Scientist: The surface this binder covers is a patch of helices and loops on a glycosyltransferase from Megamimivirinae, where tyrosines and aliphatic side chains lie among lysines and arginines. The binder is a 65-residue miniprotein.

The target sequence, possibly one domain of the enzyme, is: MIFVLLYNNKMTQNTTHKIAVVMKTHIWNNDIELFSKKINNESFSNGIKFFILLHDESGNLINQIDNSLKNIVLTFTEKDIQNLYPTGFYSMWLSNHWILMWFFQKYGDKYDYIWSVEYDVRISGESNLLWNCDDNSDFLFVRGNYINPKNKYNNHYVGNNLDENNKYHGYLQLARYSKKSLEYLNECYNNGNNGQDELITFSLLNKSGLSMSKNFLQKLVRGTWTWQEIYSASNRKIYNYLQKKNILAIFHPIK

The starting binder is: GFKDLEDFLDEFFRRFGDIEEFSEEDIEDLFELLRELIQSDLFSDPEEQNLFVRAIIHTALRGMQ

Co-folded model of the target and the binder:
């Protein structure tokens, strides 16, 4: 009992690590707003910086956001992302990983770790227990594995300088990056590496020799972690239960 | 049977919430609990029930993925 209390106090009082949490979104609604307010309140009380990276081509989407959140909103356009690196890129759908790099180039030097979160991820319980986790890996992710080079279904890679024998693919809906990992990725993209976001990010980090781990996040998943929207309603039922009980868990998708 | 989904989720998490490595007996117990859920007739839409059952199985066996 005392050891567990002292351990939890050390984790909640580790203020030497500067952590940012960035949520990427191209839409806004009441559910996203309620989730954002939860994370903002929890992060503020724990010295964690929460930002909303809003894709707002017209400049009008920000007007839907409650005034209490506007000070943490950072807007960007497709043009901001397309021109971030020398090679240019495909589309916003395939260049999602560069939204994080856009944030990193502007603000990233301040932070030891940056969490990237999609707008349809949900987190039950106390999110600071997630952000302040006791895992020092350079890259935390939920799911990923090596790609069999002969499996053309999994071969969404388009890369100029990536080793074809070391392809790795995974999901980026929720992930944590150390500053070192983001510096490495920044260097790689400046040197002309390019590709589909989930493939290129994982393959480069795997090649880097930096530490990668899915063990922590995988254990927190509840419901069905998938791209398929049909699971959203089932995931929400489990989320509502665990949130009521204040139990830490992660979910995707909940729309 | 179960009165509602909260009663089911209370029992599910009480029995299986802390299990990371399911034994054959644990799997048999899980399927018995799921059979009881189905017999409780808590869903009007069979597709909704199927998706929820899959979500519970994925939750239980999360460490085996």
């Amino acid at each position: 009992m005392i050891f567990v209390l002292l351990y939890n106090n050390k984790m909640t009082q580790n203020t030497t690590h500067k952590i940012a949490v960035v949520m990427k979104t191209h839409i806004w609604n009441n559910d996203i707003e309620l989730f954002s307010k939860k994370i903002n309140n929890e992060s503020f009380s724990n010295g964690i910086k929460f930002f909303i990276l809003l894709h707002d081509e017209s400049g009008n989407l920000i007007n839907q956001i409650d005034n209490s959140l506007k000070n943490i909103v950072l807007t960007f356009t497709e043009k901001d992302i397309q021109n971030l690196y020398p090679t240019g890129f495909y589309s916003m759908w395939l260049s999602n990983h560069w939204i994080l790099m856009w944030f990193f180039q502007k603000y990233g030097d301040k932070y030891d770790y940056i969490w990237s979160v999609e707008y349809d991820v949900r987190i039950s319980g106390e999110s600071n227990l997630l952000w302040n986790c006791d895992d020092n890996s350079d890259f935390l992710f939920v799911r990923g594995n090596y790609i069999n080079p002969k499996n053309k279904y999994n071969n969404h890679y388009v890369g100029n300088n990536l080793d074809e024998n070391n392809k790795y693919h995974g999901y980026l809906q929720l992930a944590r990056y150390s500053k070192k990992s983001l510096e490495y990725l920044n260097e790689c993209y400046n040197n002309g590496n390019n590709g589909q976001d989930e493939l290129i990010t994982f393959s480069l980090l795997n090649k880097s020799g930096l530490s990668m781990s899915k063990n922590f996040l995988q254990k927190l998943v509840r419901g069905t972690w998938t791209w398929q929207e049909i699971y959203s309603a089932s995931n929400r039922k489990i989320y509502n239960y665990l949130q009521k009980k204040n139990i830490l868990a992660i979910f995707h998708p909940i729309k | 049977g179960f009165k509602d989904l909260e009663d089911f989720l209370d029992e599910f998490f009480r029995r299986f919430g802390d299990i990371e490595e399911f034994s054959e007996e644990d799997i048999e117990d899980l399927f018995e609990l799921l059979r009881e859920l189905i017999q409780s007739d808590l869903f009007s839409d069979p597709e909704e029930q199927n998706l929820f059952v899959r979500a519970i199985i994925h939750t239980a066996l999360r460490g085996m993925q």

How do they meet?

Colleague: Binder helix 1 lies along the target helix bearing Lys237, Tyr241 and Lys245. Binder helix 3 covers the target's Tyr231 and Ile238 and the loop around Arg222. The structures and binding effects we discuss, however plausible, are computed rather than measured. Each variant is built on the best design so far, the incumbent, and compared with it.

Scientist: Does L9I/F43M make a better or a worse binder?

Colleague: A worse one, by prediction. On binder helix 1, Ile9 keeps leucine's contact with target Tyr241 and adds Lys237, but binder Glu6 stops resting against Tyr241. Binder loop residue 43 only grazes Lys237 either way. Branching near the backbone may disturb the fit of helix 1, though neither replacement is isolated.

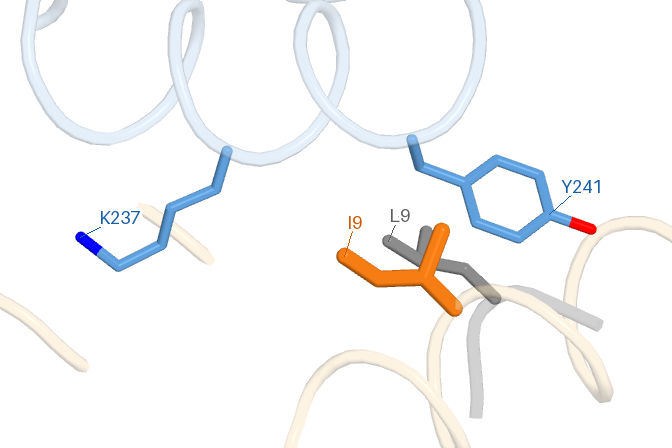
L9I beside target Lys237 and Tyr241, with the old side chain gray, the new one orange and target residues blue. Here and below, any dashes link polar atoms that lie close in one sampled model; the description keeps to bonds found in a majority of the models.

Scientist: Is F13L/Q65D expected to increase affinity?

Colleague: No, a decrease is expected. Phe13, on binder helix 1, spans target Tyr241 and Leu242, whereas the smaller leucine keeps only Tyr241. At the binder's tail, Asp65 loses glutamine's hydrogen bond to target Arg143. Either loss might outweigh the new backbone hydrogen bonds from binder Leu9 and Asp10 to Tyr241.

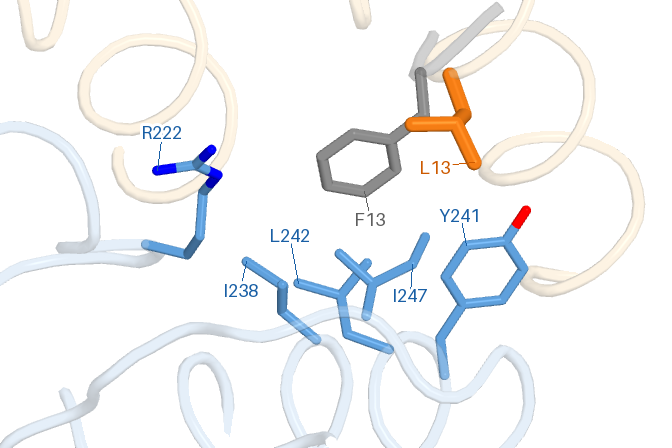
F13L among target Arg222, Ile238, Tyr241 and Leu242.

Scientist: Does F13W/E48W impair binding?

Colleague: Yes, predicted binding is badly impaired. The variant cannot be placed reliably, so its contacts are unknown. Tryptophan may be too bulky where binder Phe13 fits, and replacing Glu48 on binder helix 3 removes the charge that pairs with target Lys237.

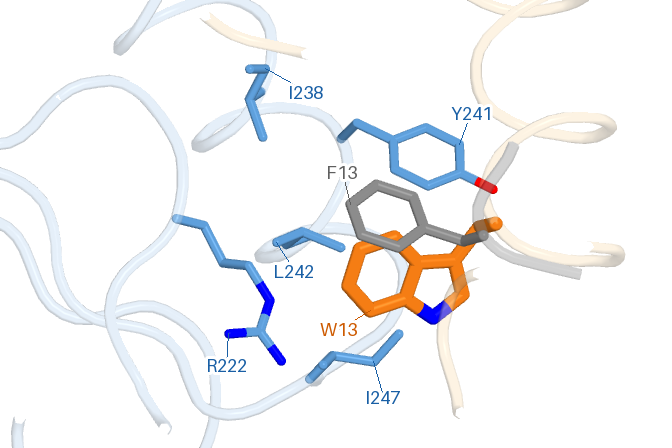
F13W among target Arg222, Ile238, Tyr241 and Leu242.

Scientist: Relative to the incumbent, is L9Y/E48R tighter or looser?

Colleague: Much looser, as modelled, with no trustworthy arrangement on the target. Tyrosine may crowd the spot where binder Leu9 meets target Tyr241, while binder Arg48 could turn the salt bridge with target Lys237 into repulsion.

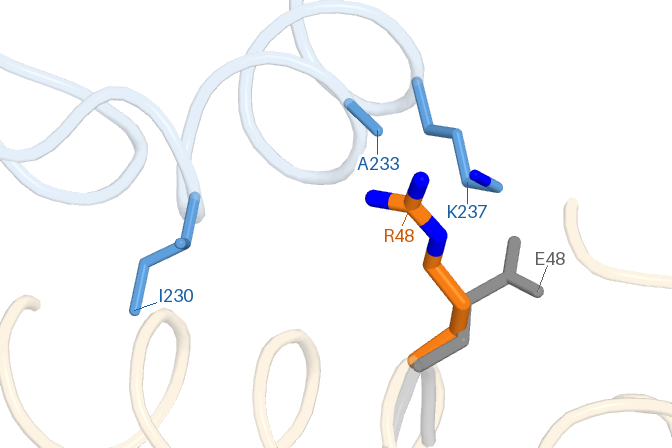
E48R, overlaid on the incumbent's pose, near target Ile230, Ala233 and Lys237.

Scientist: Is the binder better or worse with L9Y/H58Y?

Colleague: Far worse in the prediction, and its position is uncertain. His58, on binder helix 3, lies against target Thr224 and hydrogen-bonds to it, a geometry the longer tyrosine may not reproduce. The recurrence of L9Y casts suspicion on it too, without proving it responsible.

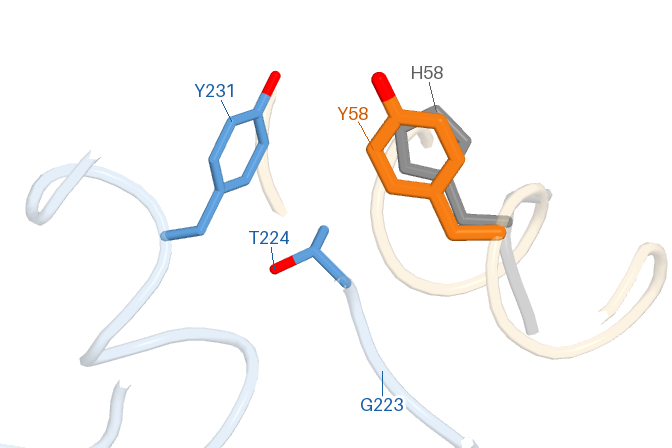
H58Y beside target Gly223, Thr224 and Tyr231.

Scientist: Should L51A/R62H raise affinity?

Colleague: No, it is expected to fall. Both sit on binder helix 3. Leu51 covers target Ile230 and Tyr231, but alanine reaches only Tyr231. Binder Arg62 hydrogen-bonds to the target's Lys219 backbone and lies against Arg222 despite their like charges, while histidine merely brushes Arg222. Lost reach is a plausible cause at either position.

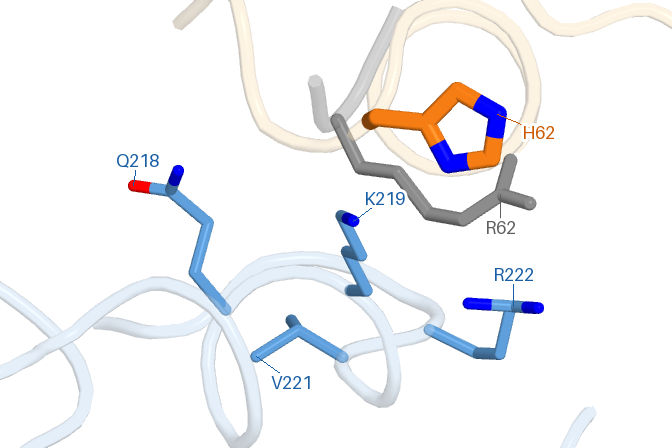
R62H near target Gln218, Lys219, Val221 and Arg222.

Scientist: Does E6Y/A55Q weaken binding?

Colleague: Yes, severely by prediction, and no dependable complex emerges. Tyrosine on binder helix 1 cannot form Glu6's salt bridge with target Lys244. Ala55, on binder helix 3, lightly touches target Gly223, Thr224, Ser234 and Ile238, suggesting a space too shallow for glutamine.

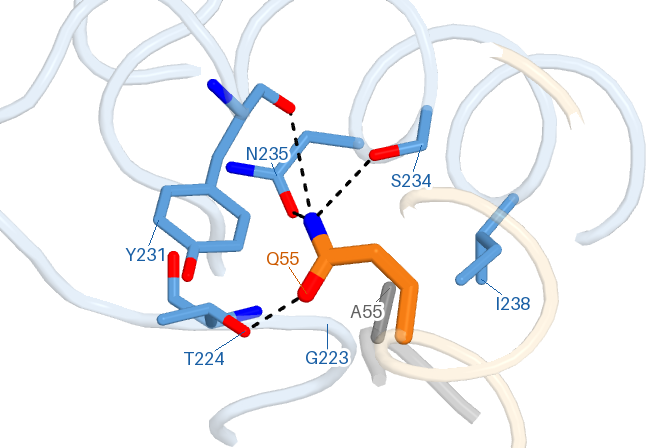
A55Q among target Gly223, Thr224, Ser234 and Ile238.

Scientist: Does L9V/Q65H bind more tightly or more loosely?

Colleague: Far more loosely, as computed, without a clear placement. Valine is shorter than binder Leu9 and less suited to a helix, so it may support target Tyr241 poorly. Histidine may also lose the tail's hydrogen bond to target Arg143.

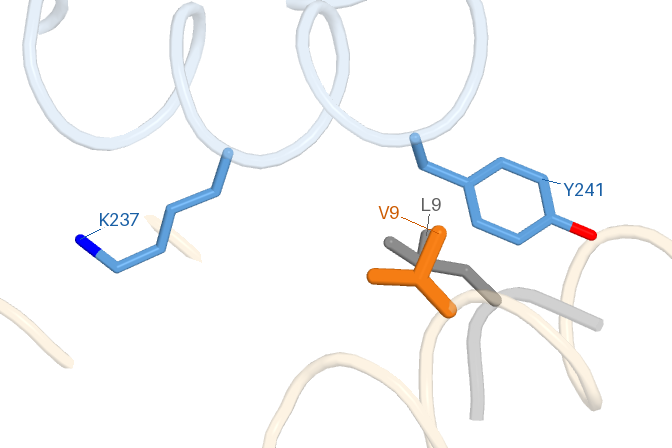
L9V beside target Lys237 and Tyr241.

Scientist: Does E47R give a better or a worse binder?

Colleague: A better one, by prediction, and it becomes the incumbent. Neither glutamate nor arginine at this position on binder helix 3 contacts the target steadily, although binder Ala55 now settles against target Gly223. The gain belongs to this single replacement, but the contacts do not clearly explain it.

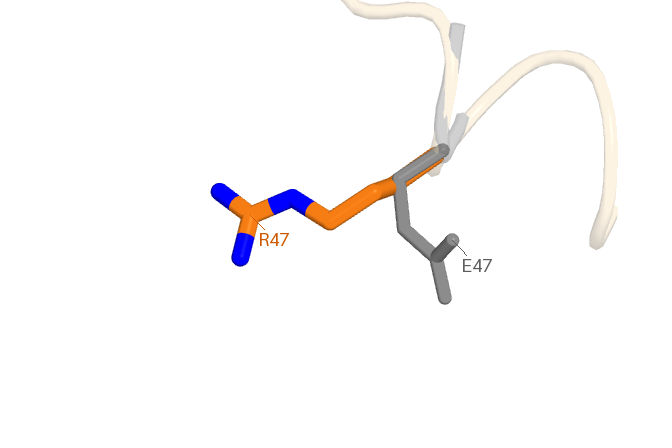
E47R, with no target residue near enough to draw.

Scientist: Is an increase in affinity expected from D10T/A55Q?

Colleague: No, a large decrease is, and the binding geometry is unresolved. Asp10, on binder helix 1, touches and hydrogen-bonds to target Tyr241 and forms a salt bridge with Lys245. Threonine removes that charge, while glutamine may again be too large where binder Ala55 meets target Gly223.

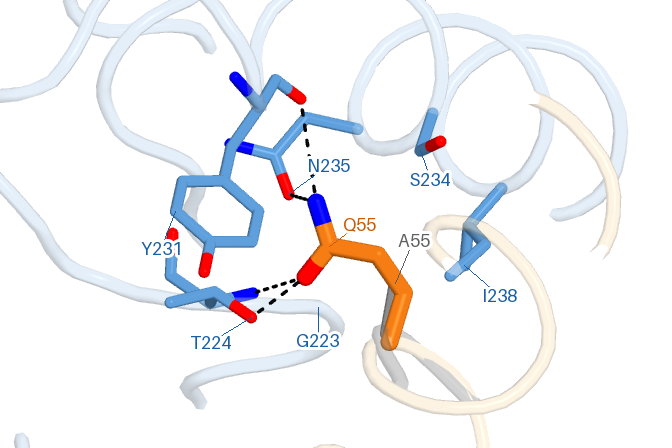
A55Q near target Gly223, Thr224, Ser234 and Ile238.

Scientist: Is binding impaired by E6R/A55Q?

Colleague: Yes, the modelled loss is large, and the new contacts cannot be trusted. Arginine puts a positive charge where binder Glu6 pairs with target Lys244. A55Q has now fared poorly with three different partners, which suggests crowding, but each partner also removes a salt bridge.

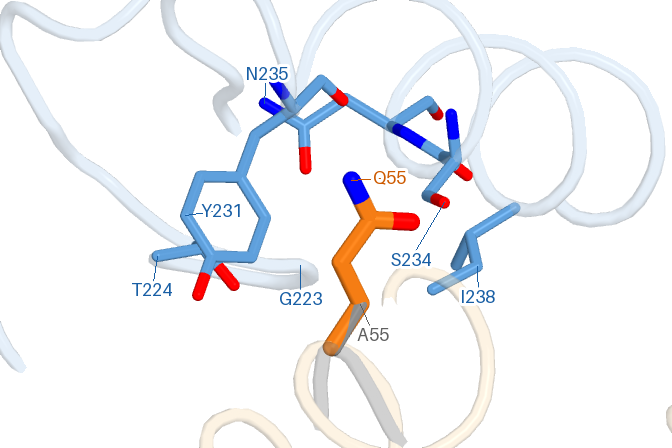
A55Q, overlaid on the incumbent's pose, among target Gly223, Thr224, Ser234 and Ile238.

Scientist: Against the incumbent, is R54Q/Q65L tighter or looser?

Colleague: Tighter, as predicted, so both replacements join E47R. On binder helix 3, Gln54 rests on target Tyr231 and hydrogen-bonds to it, just as Arg54 does. At the tail, Leu65 gives up the hydrogen bond to target Arg143 and only skims it, so that bond appears dispensable. Removing a positive charge facing this basic surface may help, but the contacts show no obvious gain.

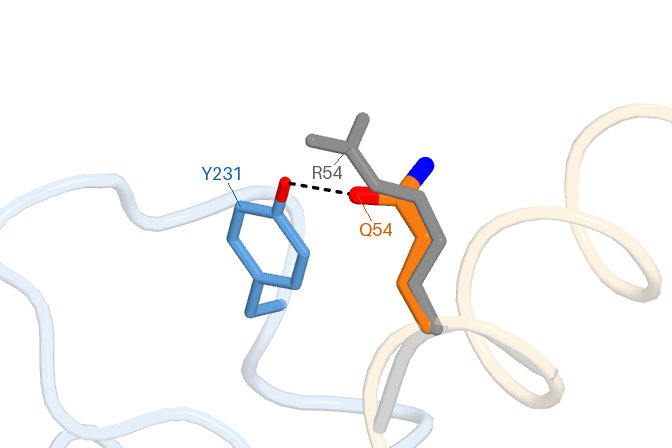
R54Q beside target Tyr231.

Scientist: Does E6K/F13M leave the binder better or worse?

Colleague: Far worse, as computed, with no reliable docking. Lysine in place of binder Glu6 could repel target Lys244. Flexible methionine may also be a poor substitute for the flat ring of binder Phe13, which in the incumbent contacts target Ile238, Tyr241 and Leu242.

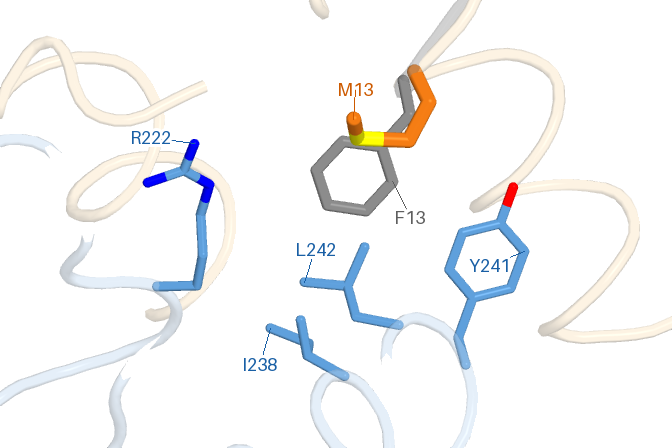
F13M, overlaid on the incumbent's pose, among target Arg222, Ile238, Tyr241 and Leu242.

Scientist: Is T59S/G63F expected to raise affinity?

Colleague: Yes, an increase is expected, and both enter the incumbent. On binder helix 3, Gly63 has no steady contact, whereas Phe63 lies against target Gln218 and Lys219, whose side chains offer methylene groups to a ring. Ser59 stays against target Arg222, as threonine does, but its hydrogen bond shifts from the backbone of Gly223 to that of Arg222.

Elsewhere, binder Phe13 gains contact with Arg222, binder Gly17 makes a backbone hydrogen bond to it, and binder Arg62 leans on Lys219, while binder His58 loses its hydrogen bond to target Thr224. Wider coverage probably helps, but neither replacement can take the credit alone.

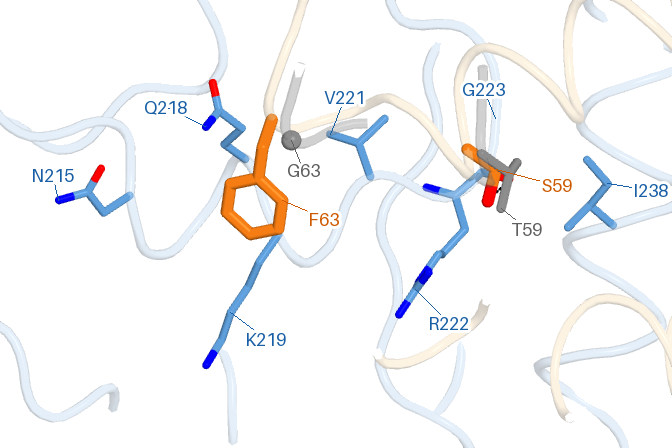
T59S/G63F near target Gln218, Lys219, Arg222 and Gly223.

Scientist: Does D10N/R62A impair binding?

Colleague: Yes, greatly, according to the prediction. Binder Asn10 keeps aspartate's contacts with target Tyr241 but loses the salt bridge to Lys245. Binder Ala62 touches target Val221 and gives up arginine's hold on Lys219. Binder Gly17 and Ser59 lose their hydrogen bonds to target Arg222, and binder Phe63 leaves target Gln218. Renewed contacts with target Gly223 and Thr224 apparently cannot compensate.

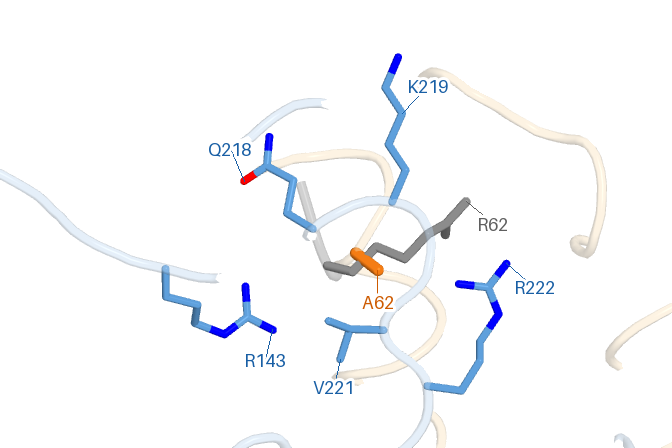
R62A near target Gln218, Lys219, Val221 and Arg222.

Scientist: Is L5K/A55G tighter or looser than the incumbent?

Colleague: Much looser, by prediction, with no convincing fit. Leu5, on binder helix 1, lies along target Lys237, where another lysine could be repelled. Glycine at binder position 55 removes a methyl group close to the target and tends to destabilize helices. Either could contribute.

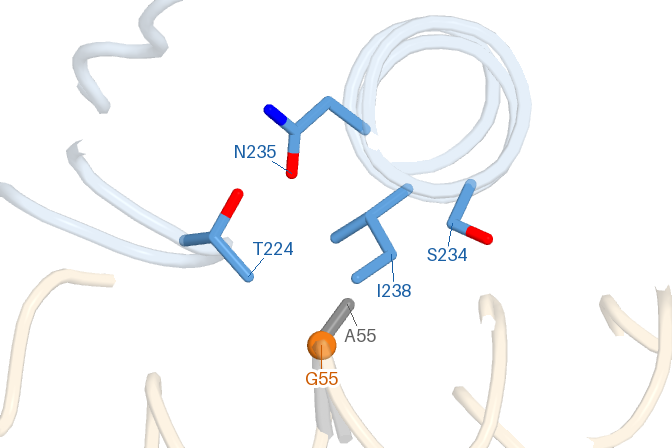
A55G, overlaid on the incumbent's pose, near target Thr224, Ser234, Asn235 and Ile238.

Scientist: Which design is best overall?

Colleague: The one carrying E47R/R54Q/T59S/G63F/Q65L. It is predicted to bind far better than the starting design, and its interface is modelled with confidence.

Its sequence is: GFKDLEDFLDEFFRRFGDIEEFSEEDIEDLFELLRELIQSDLFSDPREQNLFVQAIIHSALRFML

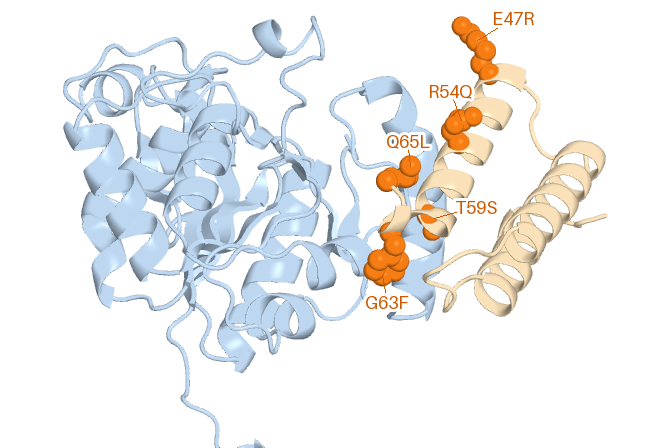
The final complex, with the target pale blue, the binder pale orange and side chains that differ from the start as orange spheres.

Scientist: What does this target want from a binder?

Colleague: On binder helix 1, the predictions favor Leu5 against target Lys237, Leu9 against Tyr241, and the Phe13 ring across Arg222, Ile238, Tyr241 and Leu242. Acidic side chains at binder positions 6 and 10 complement target Lys244 and Lys245.

On binder helix 3, they favor Leu51 and neutral Gln54 over target Tyr231, alanine at 55, and Ser59 with Phe63 and the long Arg62 along the target stretch from Gln218 to Arg222. Binder Phe52, Ile56 and His58 cover target Lys237, Ile238 and Thr224 respectively, though the first two are never varied. Binder Arg47 is favored without a steady contact, and the tail tolerates leucine.

Most replacements come in pairs, so individual cautions are inferences. The predictions argue against removing or reversing the binder's charges at 6 and 10, adding positive charge opposite target lysines, reshaping Leu9 or Phe13, shortening Leu51 or Arg62, and making Ala55 either larger or smaller.